# A minibinder against a Pseudomonas DUF3077 domain-containing protein

The binder covers a helical surface on a DUF3077 domain-containing protein from an unclassified Pseudomonas. Small alanines and larger hydrophobic side chains make up much of this surface, with polar and charged groups around them.

Target sequence: MPKSNLALAGLPIGLPDNVYATWVAVLADIQSTGDARHAAERYQFLCGFAQALVDAHMVNETGYADMRTKLLATWADTVNRVAQDAEDSIVPIDHTSRS

Starting binder, 73 residues: DFYLFEELTELLLEFFKLIRKAKKLKKEGKKDEAEKVKDDIIEVMKEEKELSKKVGMDGLFELMMNAFLKVFD

The binder's first helix runs from target R37 and Q44, across W75 and V79, to E87. A loop and the third helix add contacts around target L72 and W75. All structures and outcomes here come from computer prediction, and none is a laboratory measurement. Each step makes one or two swaps in the working design, the best binder so far.

Step 1. D1L/F5W changes binder D1, a loop residue that grazes target Q44, and F5, which lies in the first helix against target A40, Y43, Q44 and W75. Once these swaps are made, the binder is predicted to grip about as tightly as before, and the working design stays. L1 has no lasting contact. W5 keeps Y43 and Q44 and reaches C47 but leaves A40 and W75, so the larger ring seems merely to trade partners.

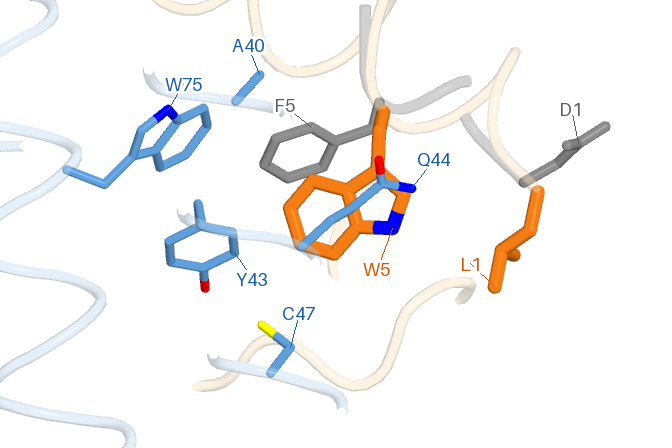
The F5W swap of D1L/F5W, with the old side chain in gray, the new one in orange and target A40, Y43, Q44, C47 and W75 in blue. Each close-up shows one of several predicted models, with close polar atoms joined by dashes; the discussion ignores those that don't recur across predictions.

Step 2. F5H puts histidine in place of the same phenyl ring between target A40, Y43, Q44 and W75. The model suggests this probably impairs binding, and the swap is dropped. The variant cannot be placed with confidence. A smaller, more polar ring may be a poor match for this largely nonpolar site.

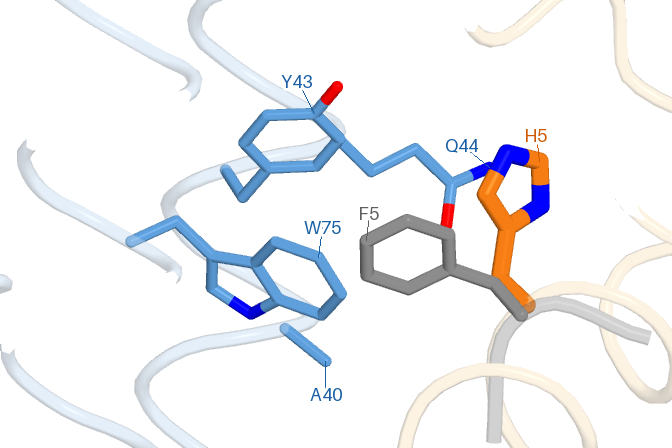
F5H beside target A40, Y43, Q44 and W75.

Step 3. F5L/L12W changes F5 along with binder L12, which rests on target W75, A76 and V79 from the middle of the first helix. Compared with the working design, the pair is predicted to reduce affinity sharply and is not kept. No reliable arrangement emerges. Leucine may fill the first site poorly, or tryptophan may crowd the second.

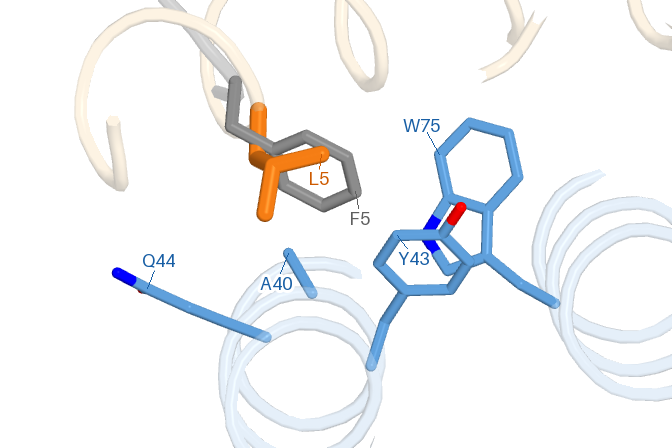
The F5L swap beside target A40, Y43, Q44 and W75.

Step 4. F2L/L60V shrinks binder F2, which lies against target E41 and Q44, and L60, which meets target L72 and W75 from the third helix. For this mutant, modelled binding is greatly diminished, so the working design stands. Its position on the target is uncertain, and the loss cannot be assigned to either swap.

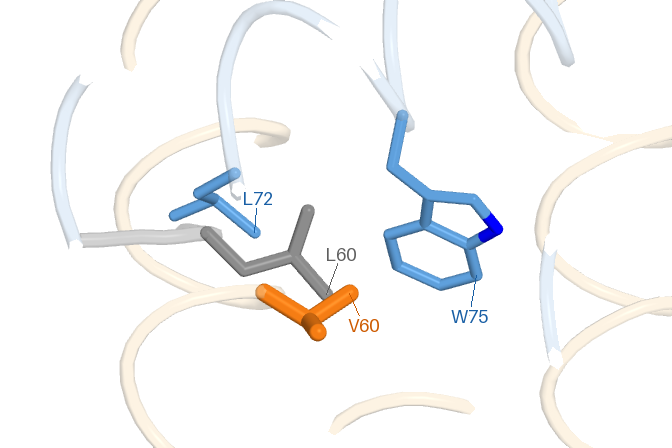
The L60V swap near target L72 and W75.

Step 5. F5I/F16A replaces two binder rings, F5 at the target Y43 site and F16 over target A76, V79 and N80. With both swaps made, the binder is expected to grip far more loosely, and the pair is discarded. The model finds no convincing fit. Alanine removes most of one contacting side chain and isoleucine reshapes the other, so either could be responsible.

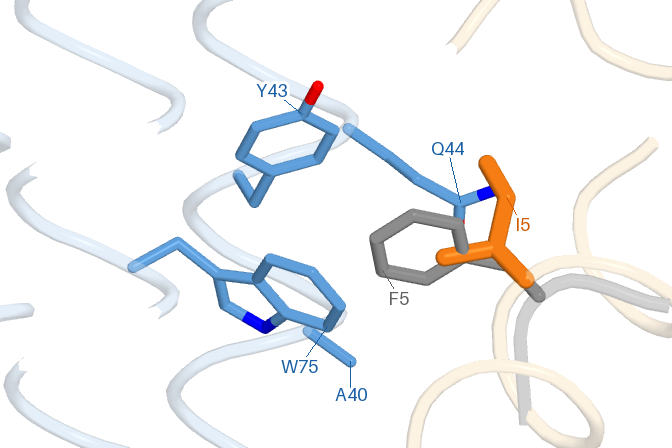
The F5I swap, with the variant laid onto the earlier design's pose, beside target A40, Y43, Q44 and W75.

Step 6. L60E puts an acidic side chain where binder L60 touches target L72 and W75. In the prediction it improves binding by a large margin, and it enters the working design. E60 only brushes R68 and L72. Binder M57 gains target R68 and F2 gains A40, while F5 moves off A40 and W75 toward C47. A negative charge near R68 could help, but no salt bridge appears, and the contacts do not explain so large a gain.

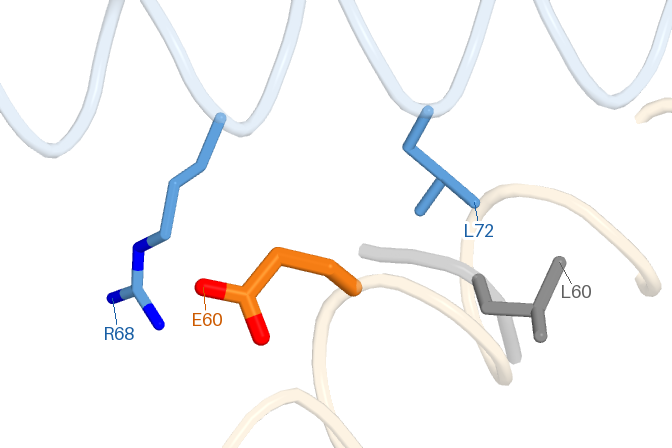
L60E near target R68 and L72, with the old binder laid onto the new pose.

Step 7. L8I/F16Y alters binder L8, which just reaches target W75, and adds a hydroxyl to F16 over target A76, V79 and N80. Against the working design, the pair is predicted to reduce affinity greatly and is set aside. There is no dependable complex to inspect. Isoleucine branches close to the backbone and might disturb the first helix, but neither swap is isolated here.

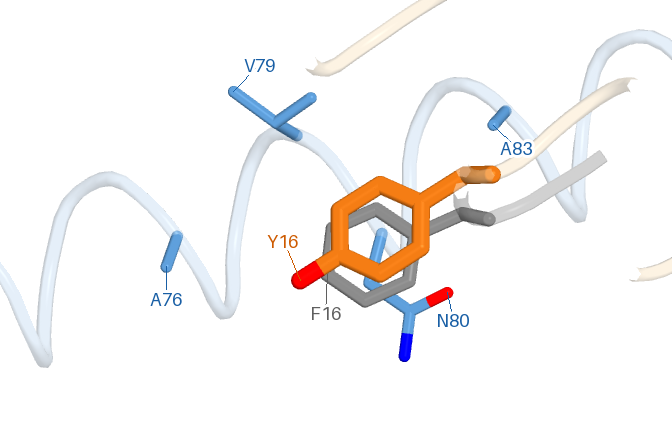
The F16Y swap beside target A76, V79, N80 and A83.

Step 8. F5L is made alone, at a point where binder F5 touches target Y43, Q44 and C47. The mutant's computed binding is much diminished, and F5 stays. The model cannot settle on a placement. Hydrophobicity alone seems insufficient here, perhaps because leucine's short, forked shape cannot span the site.

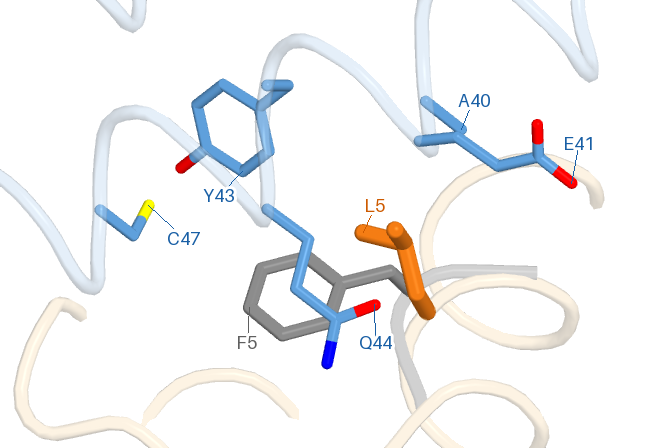
F5L beside target A40, E41, Y43, Q44 and C47.

Step 9. F16Y/L63I changes binder F16, still over target A76, V79 and N80, and L63, a third-helix residue that now has no regular target contact. Once both are made, the binder is predicted to grip more tightly, and this becomes the working design. Y16 hydrogen-bonds to the A76 backbone and keeps V79 and N80, while I63 remains out of steady contact. Binder R20 gains a hydrogen bond to target Q84 but loses its salt bridge to E87. The hydroxyl may help, although the same tyrosine fared badly alongside L8I, so its partner swap evidently matters.

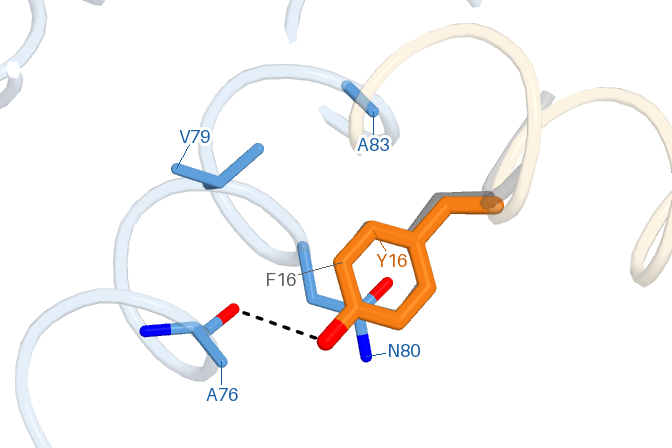
The F16Y swap with target A76, V79, N80 and A83.

Step 10. R20N shortens binder R20, a first-helix residue that hydrogen-bonds to target N80 and Q84 and lies against Q84 and E87. By the model's estimate it impairs binding severely, so arginine stays. No trustworthy pose results. Asparagine is uncharged and probably too short to reach the same polar partners.

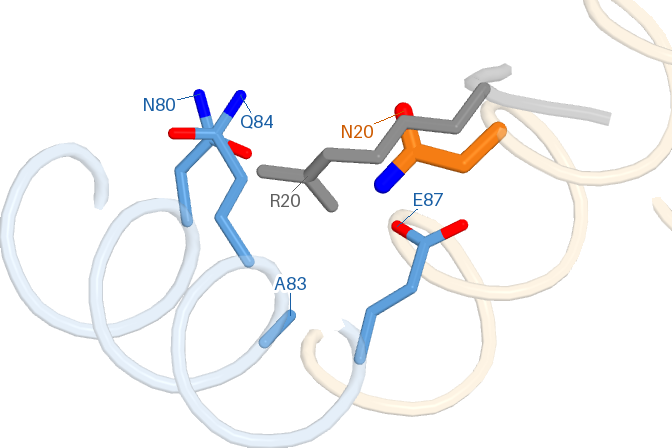
R20N near target N80, A83, Q84 and E87.

Step 11. Y16F/E60Y removes the binder hydroxyl that bonds to the target A76 backbone and replaces E60, which skims target R68, T69 and L72. Relative to the working design, the pair is predicted to reduce affinity steeply and is rejected. How the variant would sit is unclear. Phenylalanine served at position 16 in earlier working designs, which casts suspicion on the bulky Y60, though the lost hydrogen bond may contribute.

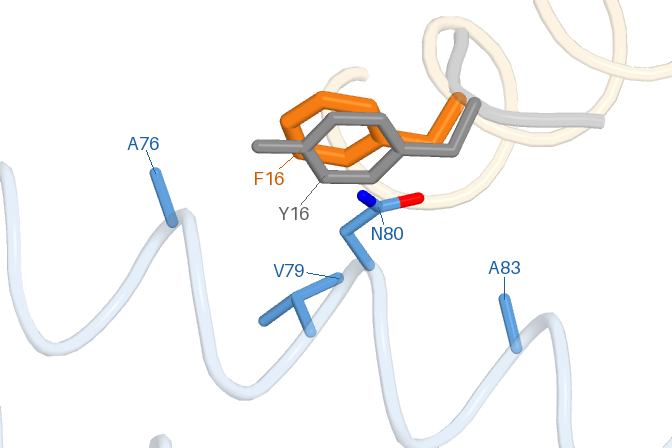
The Y16F swap beside target A76, V79, N80 and A83.

Step 12. L12V trims the binder leucine that sits on target W75, A76 and V79. Predicted binding for this mutant is strongly diminished, and L12 is retained. The complex is too uncertain to read contacts from. Valine has less reach and favors helices less, and either could matter at the center of the interface.

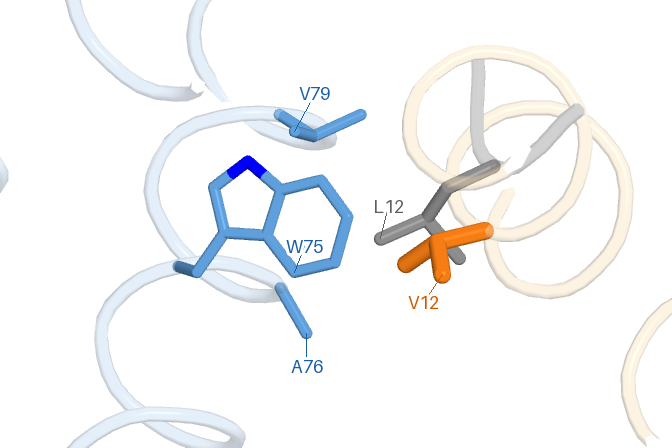
L12V beside target W75, A76 and V79.

Step 13. F5M/E60L replaces binder F5, against target Y43, Q44 and C47, and returns E60, at the fringe of target R68, T69 and L72, to leucine. With these swaps the binder is expected to grip more tightly, and both are carried forward. M5 contacts A40, Y43, Q44 and W75, while L60 covers L72 and W75. Binder M57 gains target Y43 and W75, and R20 regains its salt bridge to E87, although the hydrogen bonds from Y16 to A76 and from binder G56 to R68 disappear. Flexible methionine may let these nonpolar side chains settle together around W75, but this step cannot divide the credit.

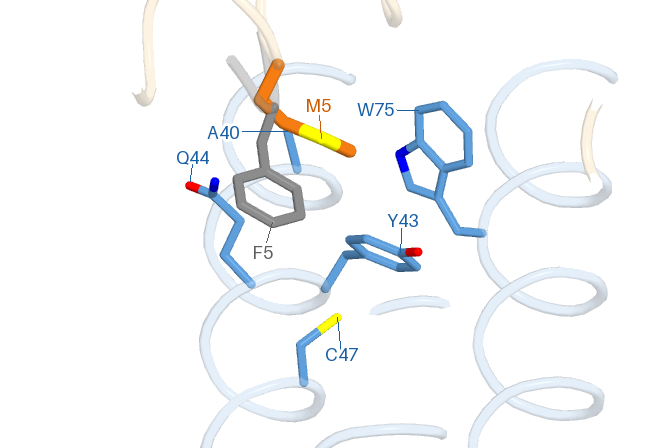
The F5M swap among target A40, Y43, Q44, C47 and W75.

Step 14. L12P/R20K changes binder L12, on target W75, A76 and V79, and R20, which now bonds to the target A83 backbone, touches Q84 and pairs with E87. The calculation indicates that this impairs binding heavily, and neither swap is kept. No credible docking is found. Proline in mid-helix is likely to be disruptive, so the result says little about whether lysine could stand in for arginine.

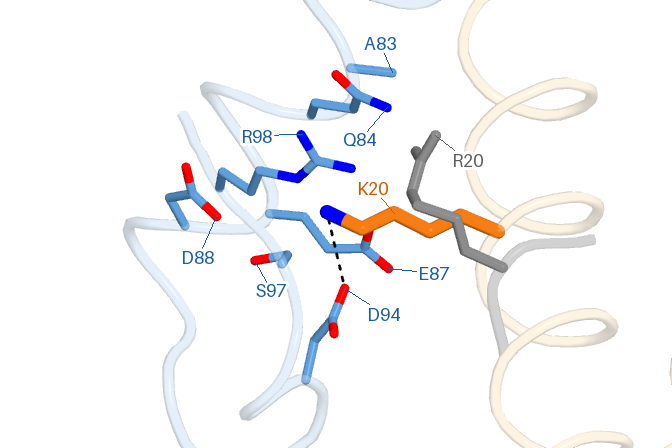
The R20K swap with target A83, Q84, E87 and nearby residues.

Step 15. K24R changes a binder lysine that lies one helical turn beyond R20 and has no consistent target contact. Compared with the working design, it is predicted to preserve affinity, and K24 stays. R24 forms a salt bridge with target E87, while binder F2 loses Q44. A second ion pair may add little at an exposed edge where R20 already engages E87.

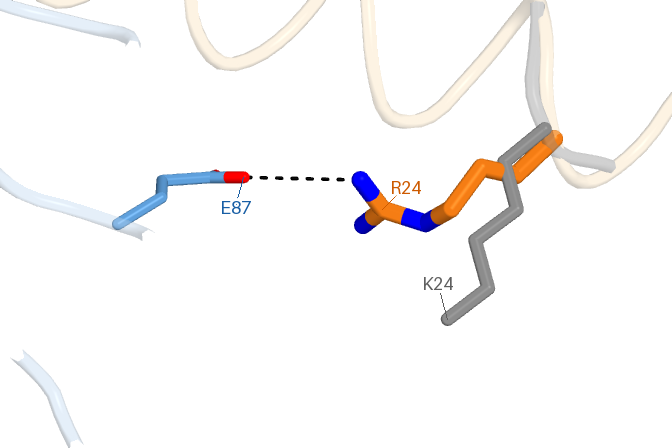
K24R near target E87.

Step 16. M5F restores the original ring where binder M5 meets target A40, Y43, Q44 and W75. The mutant's modelled binding is greatly diminished, so methionine remains. F5 touches the same four residues. Binder T9 gains target W75, L13 gains A36 and F2 loses R37, none of which accounts for the drop. This single swap does show that the model prefers methionine in this background, perhaps because a rigid ring fits less easily when L60 also presses on W75.

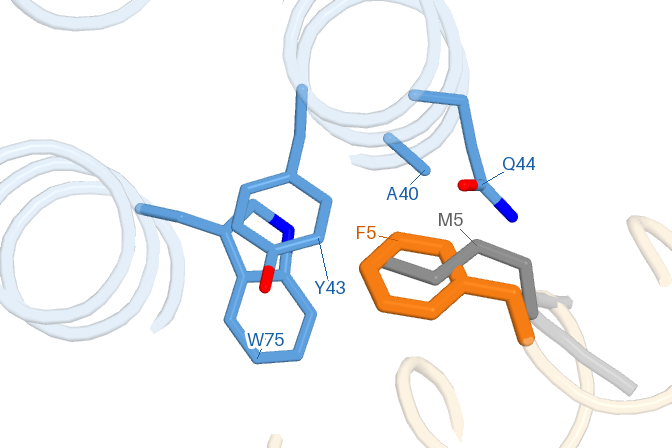
M5F among target A40, Y43, Q44 and W75.

Step 17. F2Y/L12M changes binder F2, now against target R37, A40, E41 and Q44, and L12, on target W75, A76 and V79. Once these are made, the binder is predicted to grip about as tightly as the working design, which is left unchanged. Y2 makes no stable contact, and M12 keeps W75 and V79 but not A76. Binder L8 and T9 pick up target W75 and L13 picks up A36, possibly offsetting the losses.

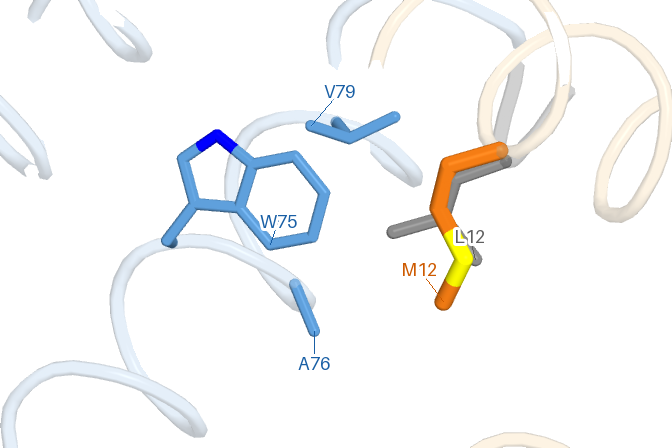
The L12M swap beside target W75, A76 and V79.

The best design overall comes from step 13 and differs from the start by F5M/F16Y/L63I, with position 60 back at leucine. It is predicted to bind far better than the starting binder, and its interface is modelled with confidence.

Final binder: DFYLMEELTELLLEFYKLIRKAKKLKKEGKKDEAEKVKDDIIEVMKEEKELSKKVGMDGLFEIMMNAFLKVFD

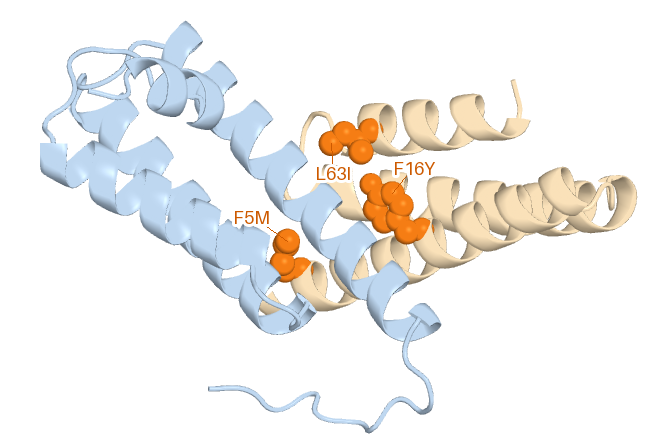
The whole final complex, with the target in pale blue, the binder in pale orange and the side chains that differ from the start as orange spheres.

For this target, the predictions favor a nonpolar core around W75 with charged contacts at both ends of the binder's first helix. Binder M5, L12, M57 and L60 surround target W75, while Y16 covers V79 and N80, L13 meets V79, V82 and A83, and I63 touches L72 and A76. At one end, binder E6 pairs with target R37 and F2 lies alongside. At the other, R20 pairs with E87.

Position 5 does best with long, flexible methionine in the final background, although large aromatic rings serve in earlier ones. Position 12 suits leucine and appears to tolerate methionine. Position 16 carries an aromatic ring in every working design, and position 20 favors arginine's reach and charge. Position 60 depends on context, with glutamate favored alongside F5 and leucine working alongside M5.

The clearest swaps to avoid are histidine or leucine at 5, valine at 12 and asparagine at 20, each unfavorable on its own. Isoleucine at 5 or 8, tryptophan or proline at 12, alanine at 16, and valine or tyrosine at 60 are also suspect, but appear only in pairs. An extra salt bridge from position 24 brings no predicted gain.